Interviewer: The target is a bacterial DUF961 domain-containing protein.

Target sequence: MALKKLNQFLKFDYEEFSKDKMLQVTGISEWKDFGTKAHMGTKLETTIVKDNTLYKLKDGENVTNRYEKLTIKVRKDVNIPMNAIVVPVNATATVYGDYRNQLSITADDVRVLTPNK

Starting binder: SNSDYQEGSPKYKEVMKKMKIVKKLAIEYAKKEGEDPDDALQEHYKFRDYVINNPEKFILKLSKLSPKKLHRLMLKFILNGGKITDEALKEVQ

Here is the predicted structure of the unmutated complex.
Amino acid sequence: MALKKLNQFLKFDYEEFSKDKMLQVTGISEWKDFGTKAHMGTKLETTIVKDNTLYKLKDGENVTNRYEKLTIKVRKDVNIPMNAIVVPVNATATVYGDYRNQLSITADDVRVLTPNK
Amino acid sequence: SNSDYQEGSPKYKEVMKKMKIVKKLAIEYAKKEGEDPDDALQEHYKFRDYVINNPEKFILKLSKLSPKKLHRLMLKFILNGGKITDEALKEVQ
Repeated sequence: MALKKLNQFLKFDYEEFSKDKMLQVTGISEWKDFGTKAHMGTKLETTIVKDNTLYKLKDGENVTNRYEKLTIKVRKDVNIPMNAIVVPVNATATVYGDYRNQLSITADDVRVLTPNK
Repeated sequence: SNSDYQEGSPKYKEVMKKMKIVKKLAIEYAKKEGEDPDDALQEHYKFRDYVINNPEKFILKLSKLSPKKLHRLMLKFILNGGKITDEALKEVQ
């Protein structure tokens, strides 16, 4: 009398995770499908250069993801300046790894933010 | 019956041990092919999660496979759009 397989329908809330962060491009390469080697788009290596996210903390805990890296696989051929600040468009993500501390991110496109002058 | 394929059973544990070997094989394969090892790691966890989310379908069958055959099954899983087919299971025997 209990619901089964609920975990397969859980989604990572990338919007909430990302809204108070800034991502800077540190690398650009081709995204190829792992199995077929077919061209899929662009792979962006980014660093979280700003993290103002409010994390749910335990007593004595101090958490930031500032300077952690995120890889974004974009389903489009994009030409992004190195060091640009970017926002992925329609991004979705899945948590993975033995410690659930890695993030697989795909997006349809990426916007470049205009930096403060 | 749920005893032979459930989490904690001997066959379930055996498949999980083989998955650790398959993880290493996948990373080694990616390095040899000039691919990003992090991509291989992501695909490995998709494959593992597919198996553990459907243990009644896969644990007993996969417990019979060597780590090399299980790695080949993973490669077919990737090419089949994230599914383990009966054809793939027959082909890795």

Every structure and binding effect here is computed, not measured.

In the first trial, is the binder's Q42E+P55F+L79K predicted to favour binding or disfavour it?

Designer: Neither, it seems, so the starting design remains the current lead. E42 keeps glutamine's contacts with target Y96 and S104, and its charge adds a salt bridge to target K73. However, F55 has no stable contact, and K79 only grazes target G35, where leucine rests against it. Gains and losses may cancel.

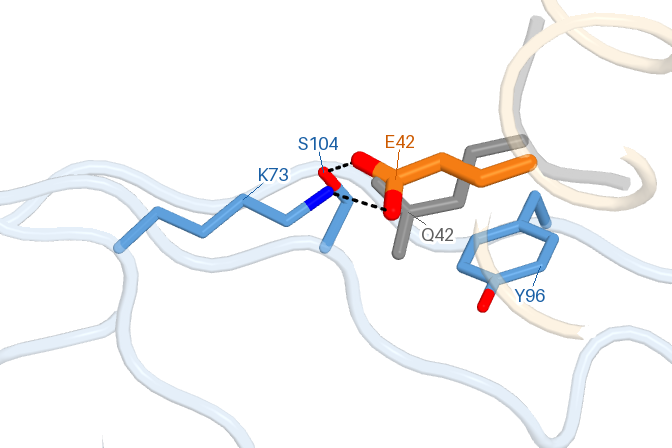
Q42E with target K73, Y96 and S104, showing the old side chain in gray, the new in orange and the target's residues in blue. The close-ups each come from a single predicted structure, whose polar contacts are dashed; the text counts only contacts that most of the models share.

Interviewer: Is the K23R+Y45R variant predicted to be the better binder?

Designer: No, predicted worse, with no reliable bound structure. In the current lead, K23 forms a salt bridge with target D98, while Y45 hydrogen-bonds to it and lies against target Y96 and G97. Arginine could pair with aspartate, but may replace that aromatic ring poorly.

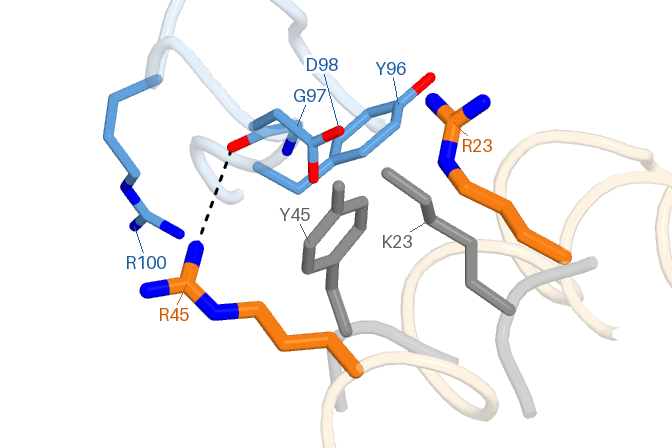
Y45R and K23R with target Y96, G97, D98 and R100.

Interviewer: Is E43I+Y45H+P55E expected to bind the target worse?

Designer: Yes, worse, and its placement is uncertain. The mutations alter E43, which leans on target F34, and Y45, which meets target Y96 to D98. Disturbing both patches may be too much, though P55E could also contribute.

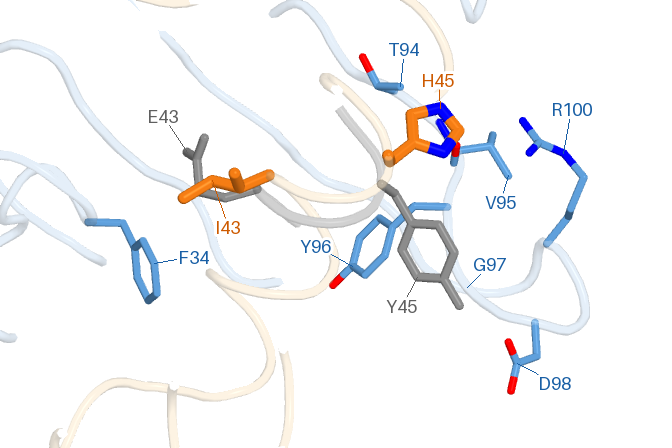
Y45H and E43I with target residues including F34, Y96, G97 and D98.

Interviewer: Does D39T+N53I+P55Y strengthen the binder's modelled hold?

Designer: No, predicted binding gets weaker, and no trustworthy complex emerges. Binder D39 touches target F34 and pairs with target K43 and K73. Neutral threonine cannot form those salt bridges, which is a plausible cause, though not an isolated one.

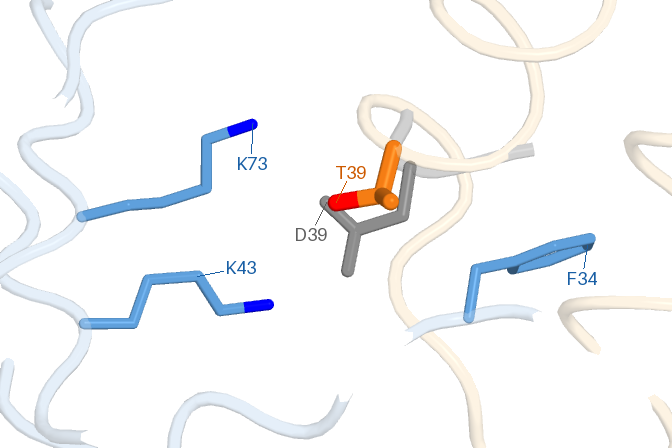
D39T with target F34, K43 and K73.

Interviewer: Does E35W+Q42E favour or disfavour predicted binding?

Designer: Apparently neither, so it is not kept. In the binder's loop, W35 still contacts target F34 and K37 but gives up glutamate's salt bridge to K37. E42 again pairs with target K73, perhaps offsetting that loss.

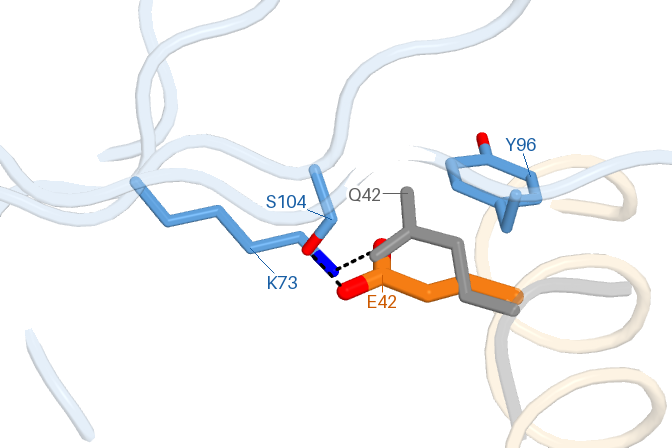
Q42E with target K73, Y96 and S104.

Interviewer: Is A40Y+D49W+N53W predicted to be the better binder?

Designer: No, predicted worse. All three put large rings on the binder's second helix. A40 sits directly against target F34, so tyrosine may crowd it, but the complex is too uncertain to show this.

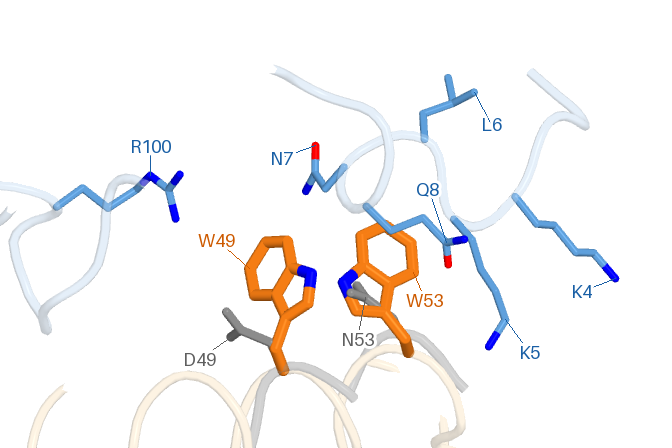
N53W and D49W with target K4 to Q8 and R100.

Interviewer: Is Q6Y+L79K expected to bind worse?

Designer: No, about equally. Binder position 6 has no lasting target contact either way, and K79 loses leucine's contact with target G35. That suggests the contact contributes little. Neither mutation is kept.

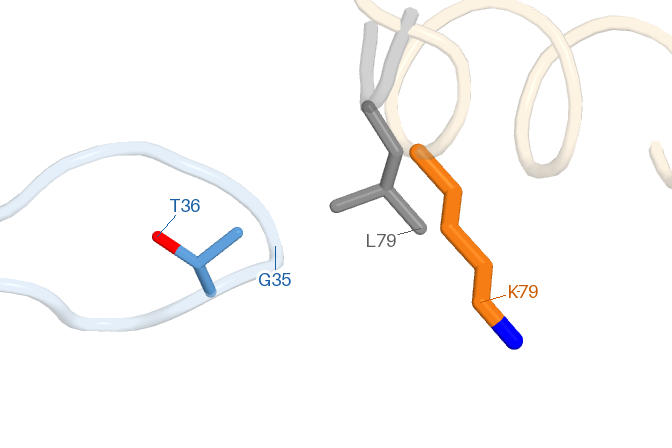
L79K with target G35 and T36.

Interviewer: Does E33N+N53D+K69R tighten the predicted grip?

Designer: No, computed binding stays roughly where it was, and the current lead stands. Binder position 33 loses only a glancing contact with target K37, and 69 stays off the interface. D53 keeps the backbone hydrogen bond with target K5, so little changes.

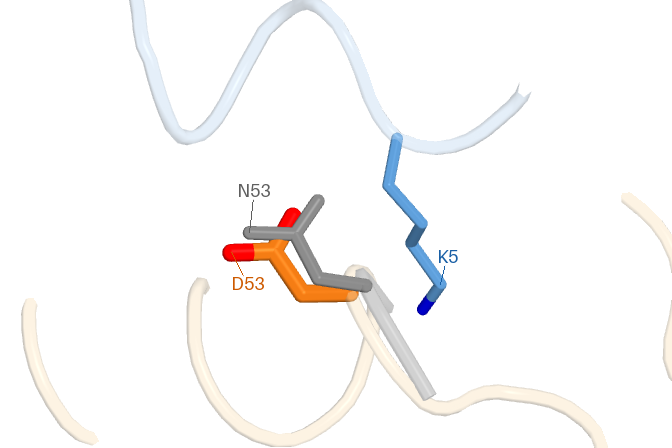
N53D with target K5.

Interviewer: Is E35L+Q42E predicted to favour binding or disfavour it?

Designer: It favours it greatly, and this becomes the current lead. L35 gives up the salt bridge to target K37 but nestles against target K32, F34 and K37, while E42 pairs with target K73. Binder Y29 now reaches target F34, and binder L41 leaves target Y96.

The earlier E35W+Q42E variant differs only at position 35, so leucine makes the difference between them. Its branched, nonpolar side chain probably fits the phenyl ring and the lysines' hydrocarbon stems better than bulky tryptophan does.

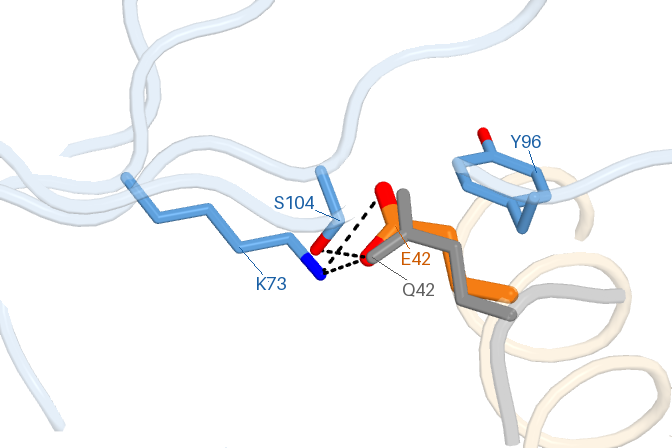
Q42E with target K73, Y96 and S104.

Interviewer: Is E43D+D49L predicted to be a better binder than that?

Designer: No, predicted far worse, without a dependable bound arrangement. In the current lead, E43 rests on target F34 and D49 pairs with target R100. Aspartate may be too short to cover the ring, and leucine cannot form the salt bridge. Either could matter.

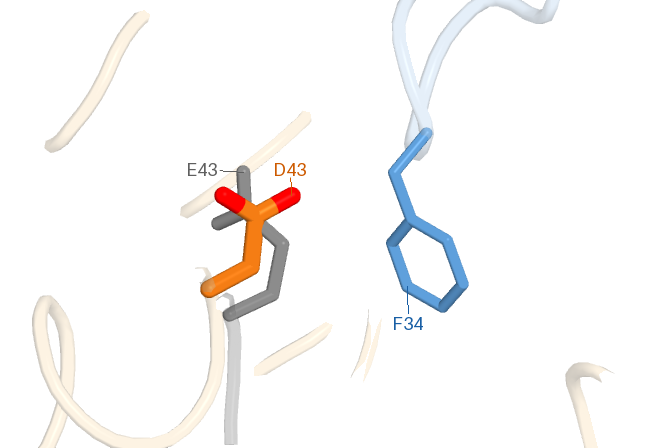
E43D with target F34.

Interviewer: Is L41F+E42Q expected to bind worse?

Designer: Yes, worse. F41 gains contact with target Y96, but Q42 offers target K73 a hydrogen bond in place of a salt bridge. This suggests the charge is useful in this design, although the added ring could itself be unhelpful.

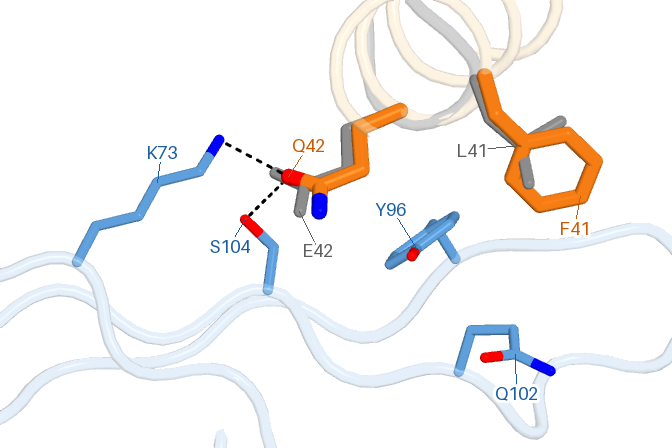
E42Q and L41F with target K73, Y96, Q102 and S104.

Interviewer: Does E33K+L60K strengthen the modelled hold?

Designer: No, predicted binding weakens. E33, on the binder's first helix, forms a salt bridge with target K37 in the current lead. Lysine reverses the charge and hardly reaches K37. Binder position 60 makes no stable target contact, so the reversal is the likelier cause.

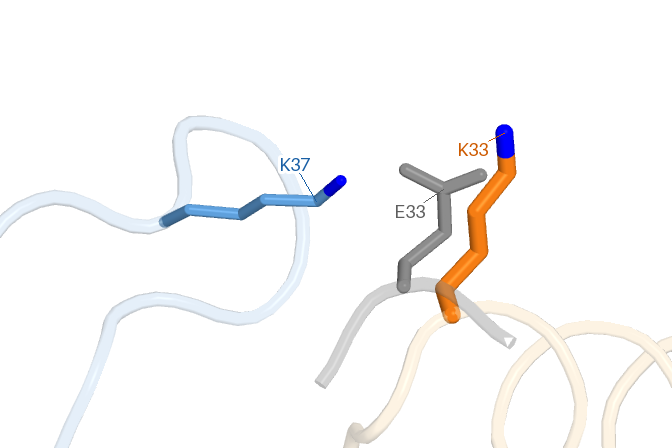
E33K with target K37.

Interviewer: Does E43R+R48K favour or disfavour computed binding?

Designer: It disfavours it. R43 stays against target F34 and gains a salt bridge to target D33, while K48 preserves the one to target D98. But binder A30 loses contact with F34, so the extra charge pair may come at the cost of a snug fit around that ring.

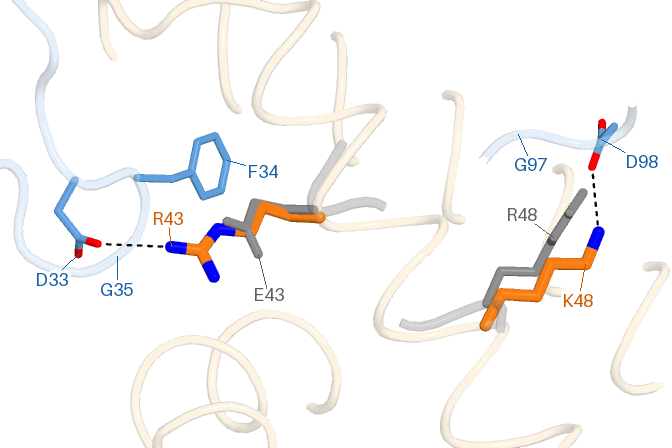
E43R and R48K with target D33, F34, G35, G97 and D98.

Interviewer: Is E7Y+L41V+R48Q predicted to be the better binder?

Designer: Yes, predicted better, and all three mutations join the current lead. Binder positions 7 and 41 have no steady target contact before or after. R48 pairs with target D98 but also sits near the positive target R100. Neutral glutamine loses both the salt bridge and the repulsion. That may be a favourable trade, but no mutation can take sole credit.

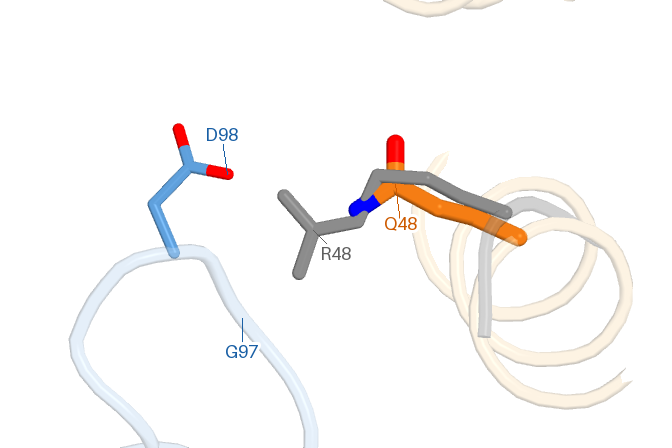
R48Q with target G97 and D98.

Interviewer: Is D36I+A40G expected to bind worse?

Designer: Yes, far worse, and the binder cannot be placed reliably. Isoleucine cannot maintain the salt bridge from the binder's loop to target K43. Glycine removes the methyl group that meets target F34 and may also loosen the second helix.

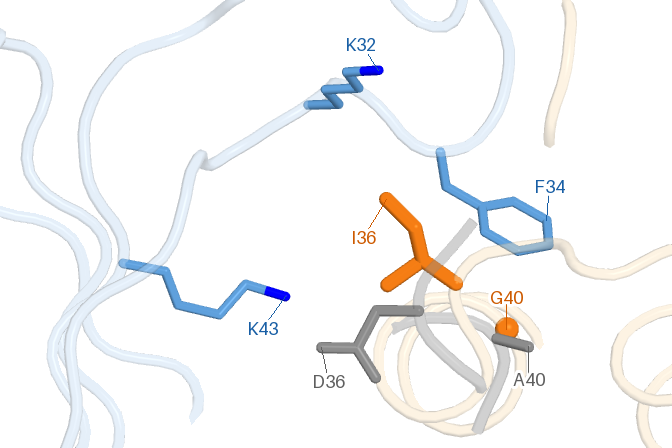
D36I and A40G with target K32, F34 and K43.

Interviewer: Does Y29S+D36G strengthen the predicted hold?

Designer: No, modelled binding gets much weaker. Small serine loses tyrosine's contact with target F34, and glycine loses the salt bridge to target K43. Again, packing and a charge pair disappear together, so their shares are unclear.

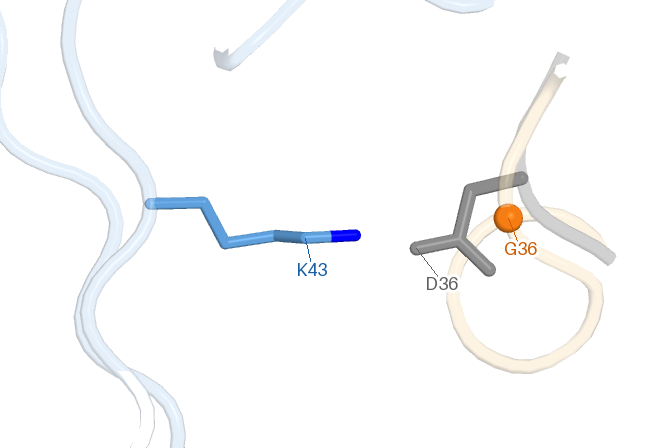
D36G with target K43.

Interviewer: Is L35V+Y45H predicted to favour binding or disfavour it?

Designer: It disfavours it heavily. The shorter V35 still touches target F34 and K37 but misses K32. H45 stays against target Y96 and G97 but loses D98, hydrogen bond included. Binder A30 also comes away from target F34. Both replacements seem to lack reach.

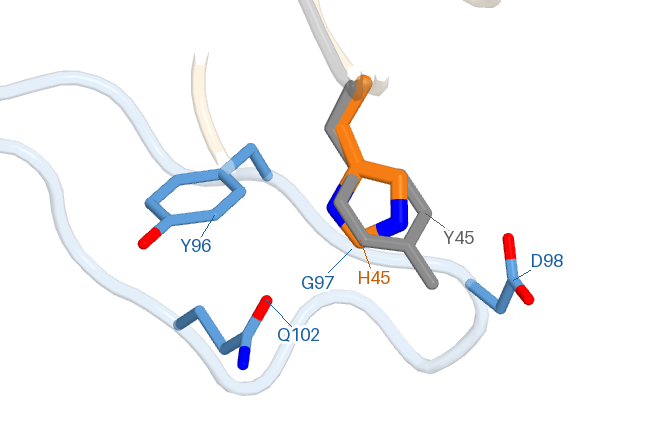
Y45H with target Y96, G97, D98 and Q102.

Interviewer: Is D36L+Y45F predicted to be the better binder?

Designer: No, predicted far worse. L36 touches target K43 without a salt bridge, and F45 keeps tyrosine's packing but lacks the hydroxyl that bonds to target D98. Binder K23 gains a salt bridge to D98, yet target K73 loses its pairing with binder D39 and has the positive binder K46 nearby. Nonpolar contact apparently cannot replace these polar interactions.

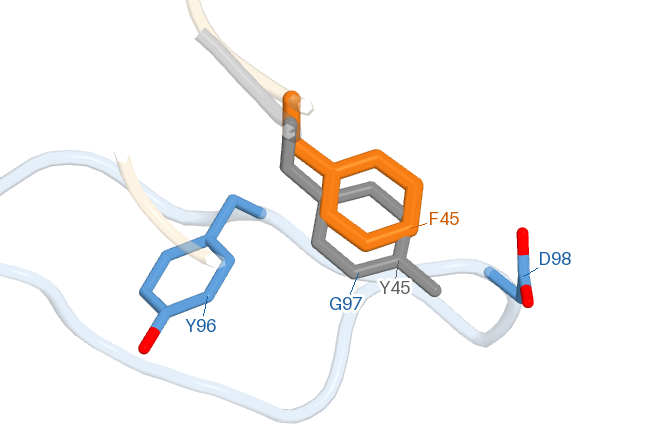
Y45F with target Y96, G97 and D98.

Interviewer: Is L35K+A40G+L79F expected to bind worse?

Designer: Yes, much worse. K35 hydrogen-bonds to the backbone of target F34 but loses target K32, and G40 scarcely meets F34. Binder E33 also parts from target K37. F79 spreads across target G35 and T36, which seemingly cannot offset poorer packing and a positive charge placed near target lysines.

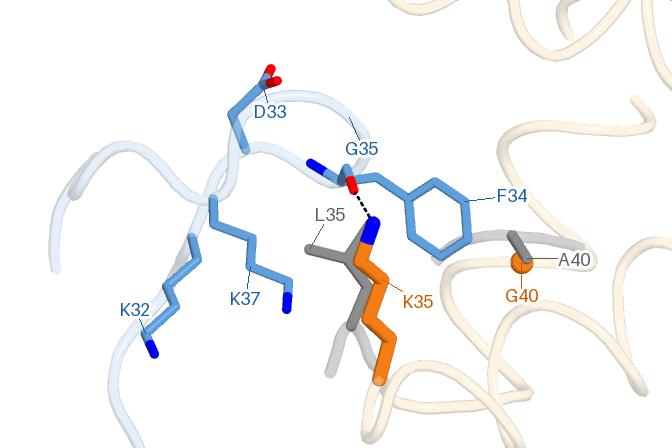
L35K and A40G with target K32, D33, F34, G35 and K37.

Interviewer: Which design ranks best overall?

Designer: The one carrying E7Y+E35L+L41V+Q42E+R48Q, which is predicted to bind far better than the start and has a confidently modelled interface.

Its sequence is: SNSDYQYGSPKYKEVMKKMKIVKKLAIEYAKKEGLDPDDAVEEHYKFQDYVINNPEKFILKLSKLSPKKLHRLMLKFILNGGKITDEALKEVQ

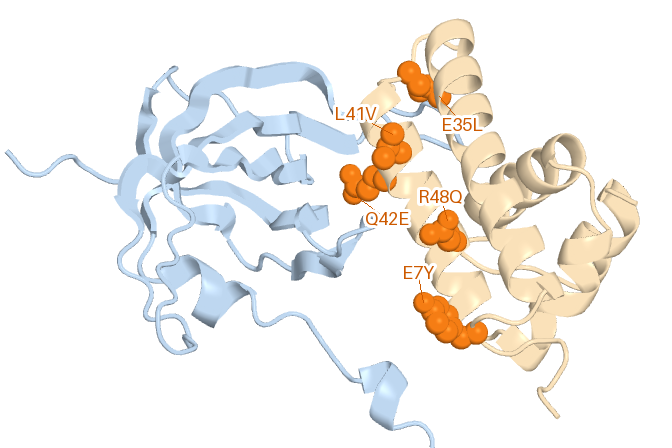
The final complex, with the target pale blue, the binder pale orange and side chains that differ from the start as orange spheres.

Interviewer: What does this target want from a binder?

Designer: The predictions favour a close fit around target F34, supplied by binder Y29, A30, L35, D39, A40, E43 and I78. Leucine at 35 has the clearest support, while alanine seems the appropriate size at 40 and glutamate the appropriate length at 43.

They also favour acidic side chains facing the target's positive ones: binder E33 with target K37, D36 with target K43, D39 with target K43 and K73, E42 with target K73, and D49 with target R100. At binder position 45, tyrosine supplies both a ring for target Y96 and G97 and a hydroxyl for target D98. A neutral residue may suit binder position 48.

Because the mutations come in groups, most single-position preferences are inferences. With that caution, the predictions argue against removing those acids, replacing Y45, putting glycine or a large ring at 40, or exchanging L35 for something shorter, much bulkier or positively charged.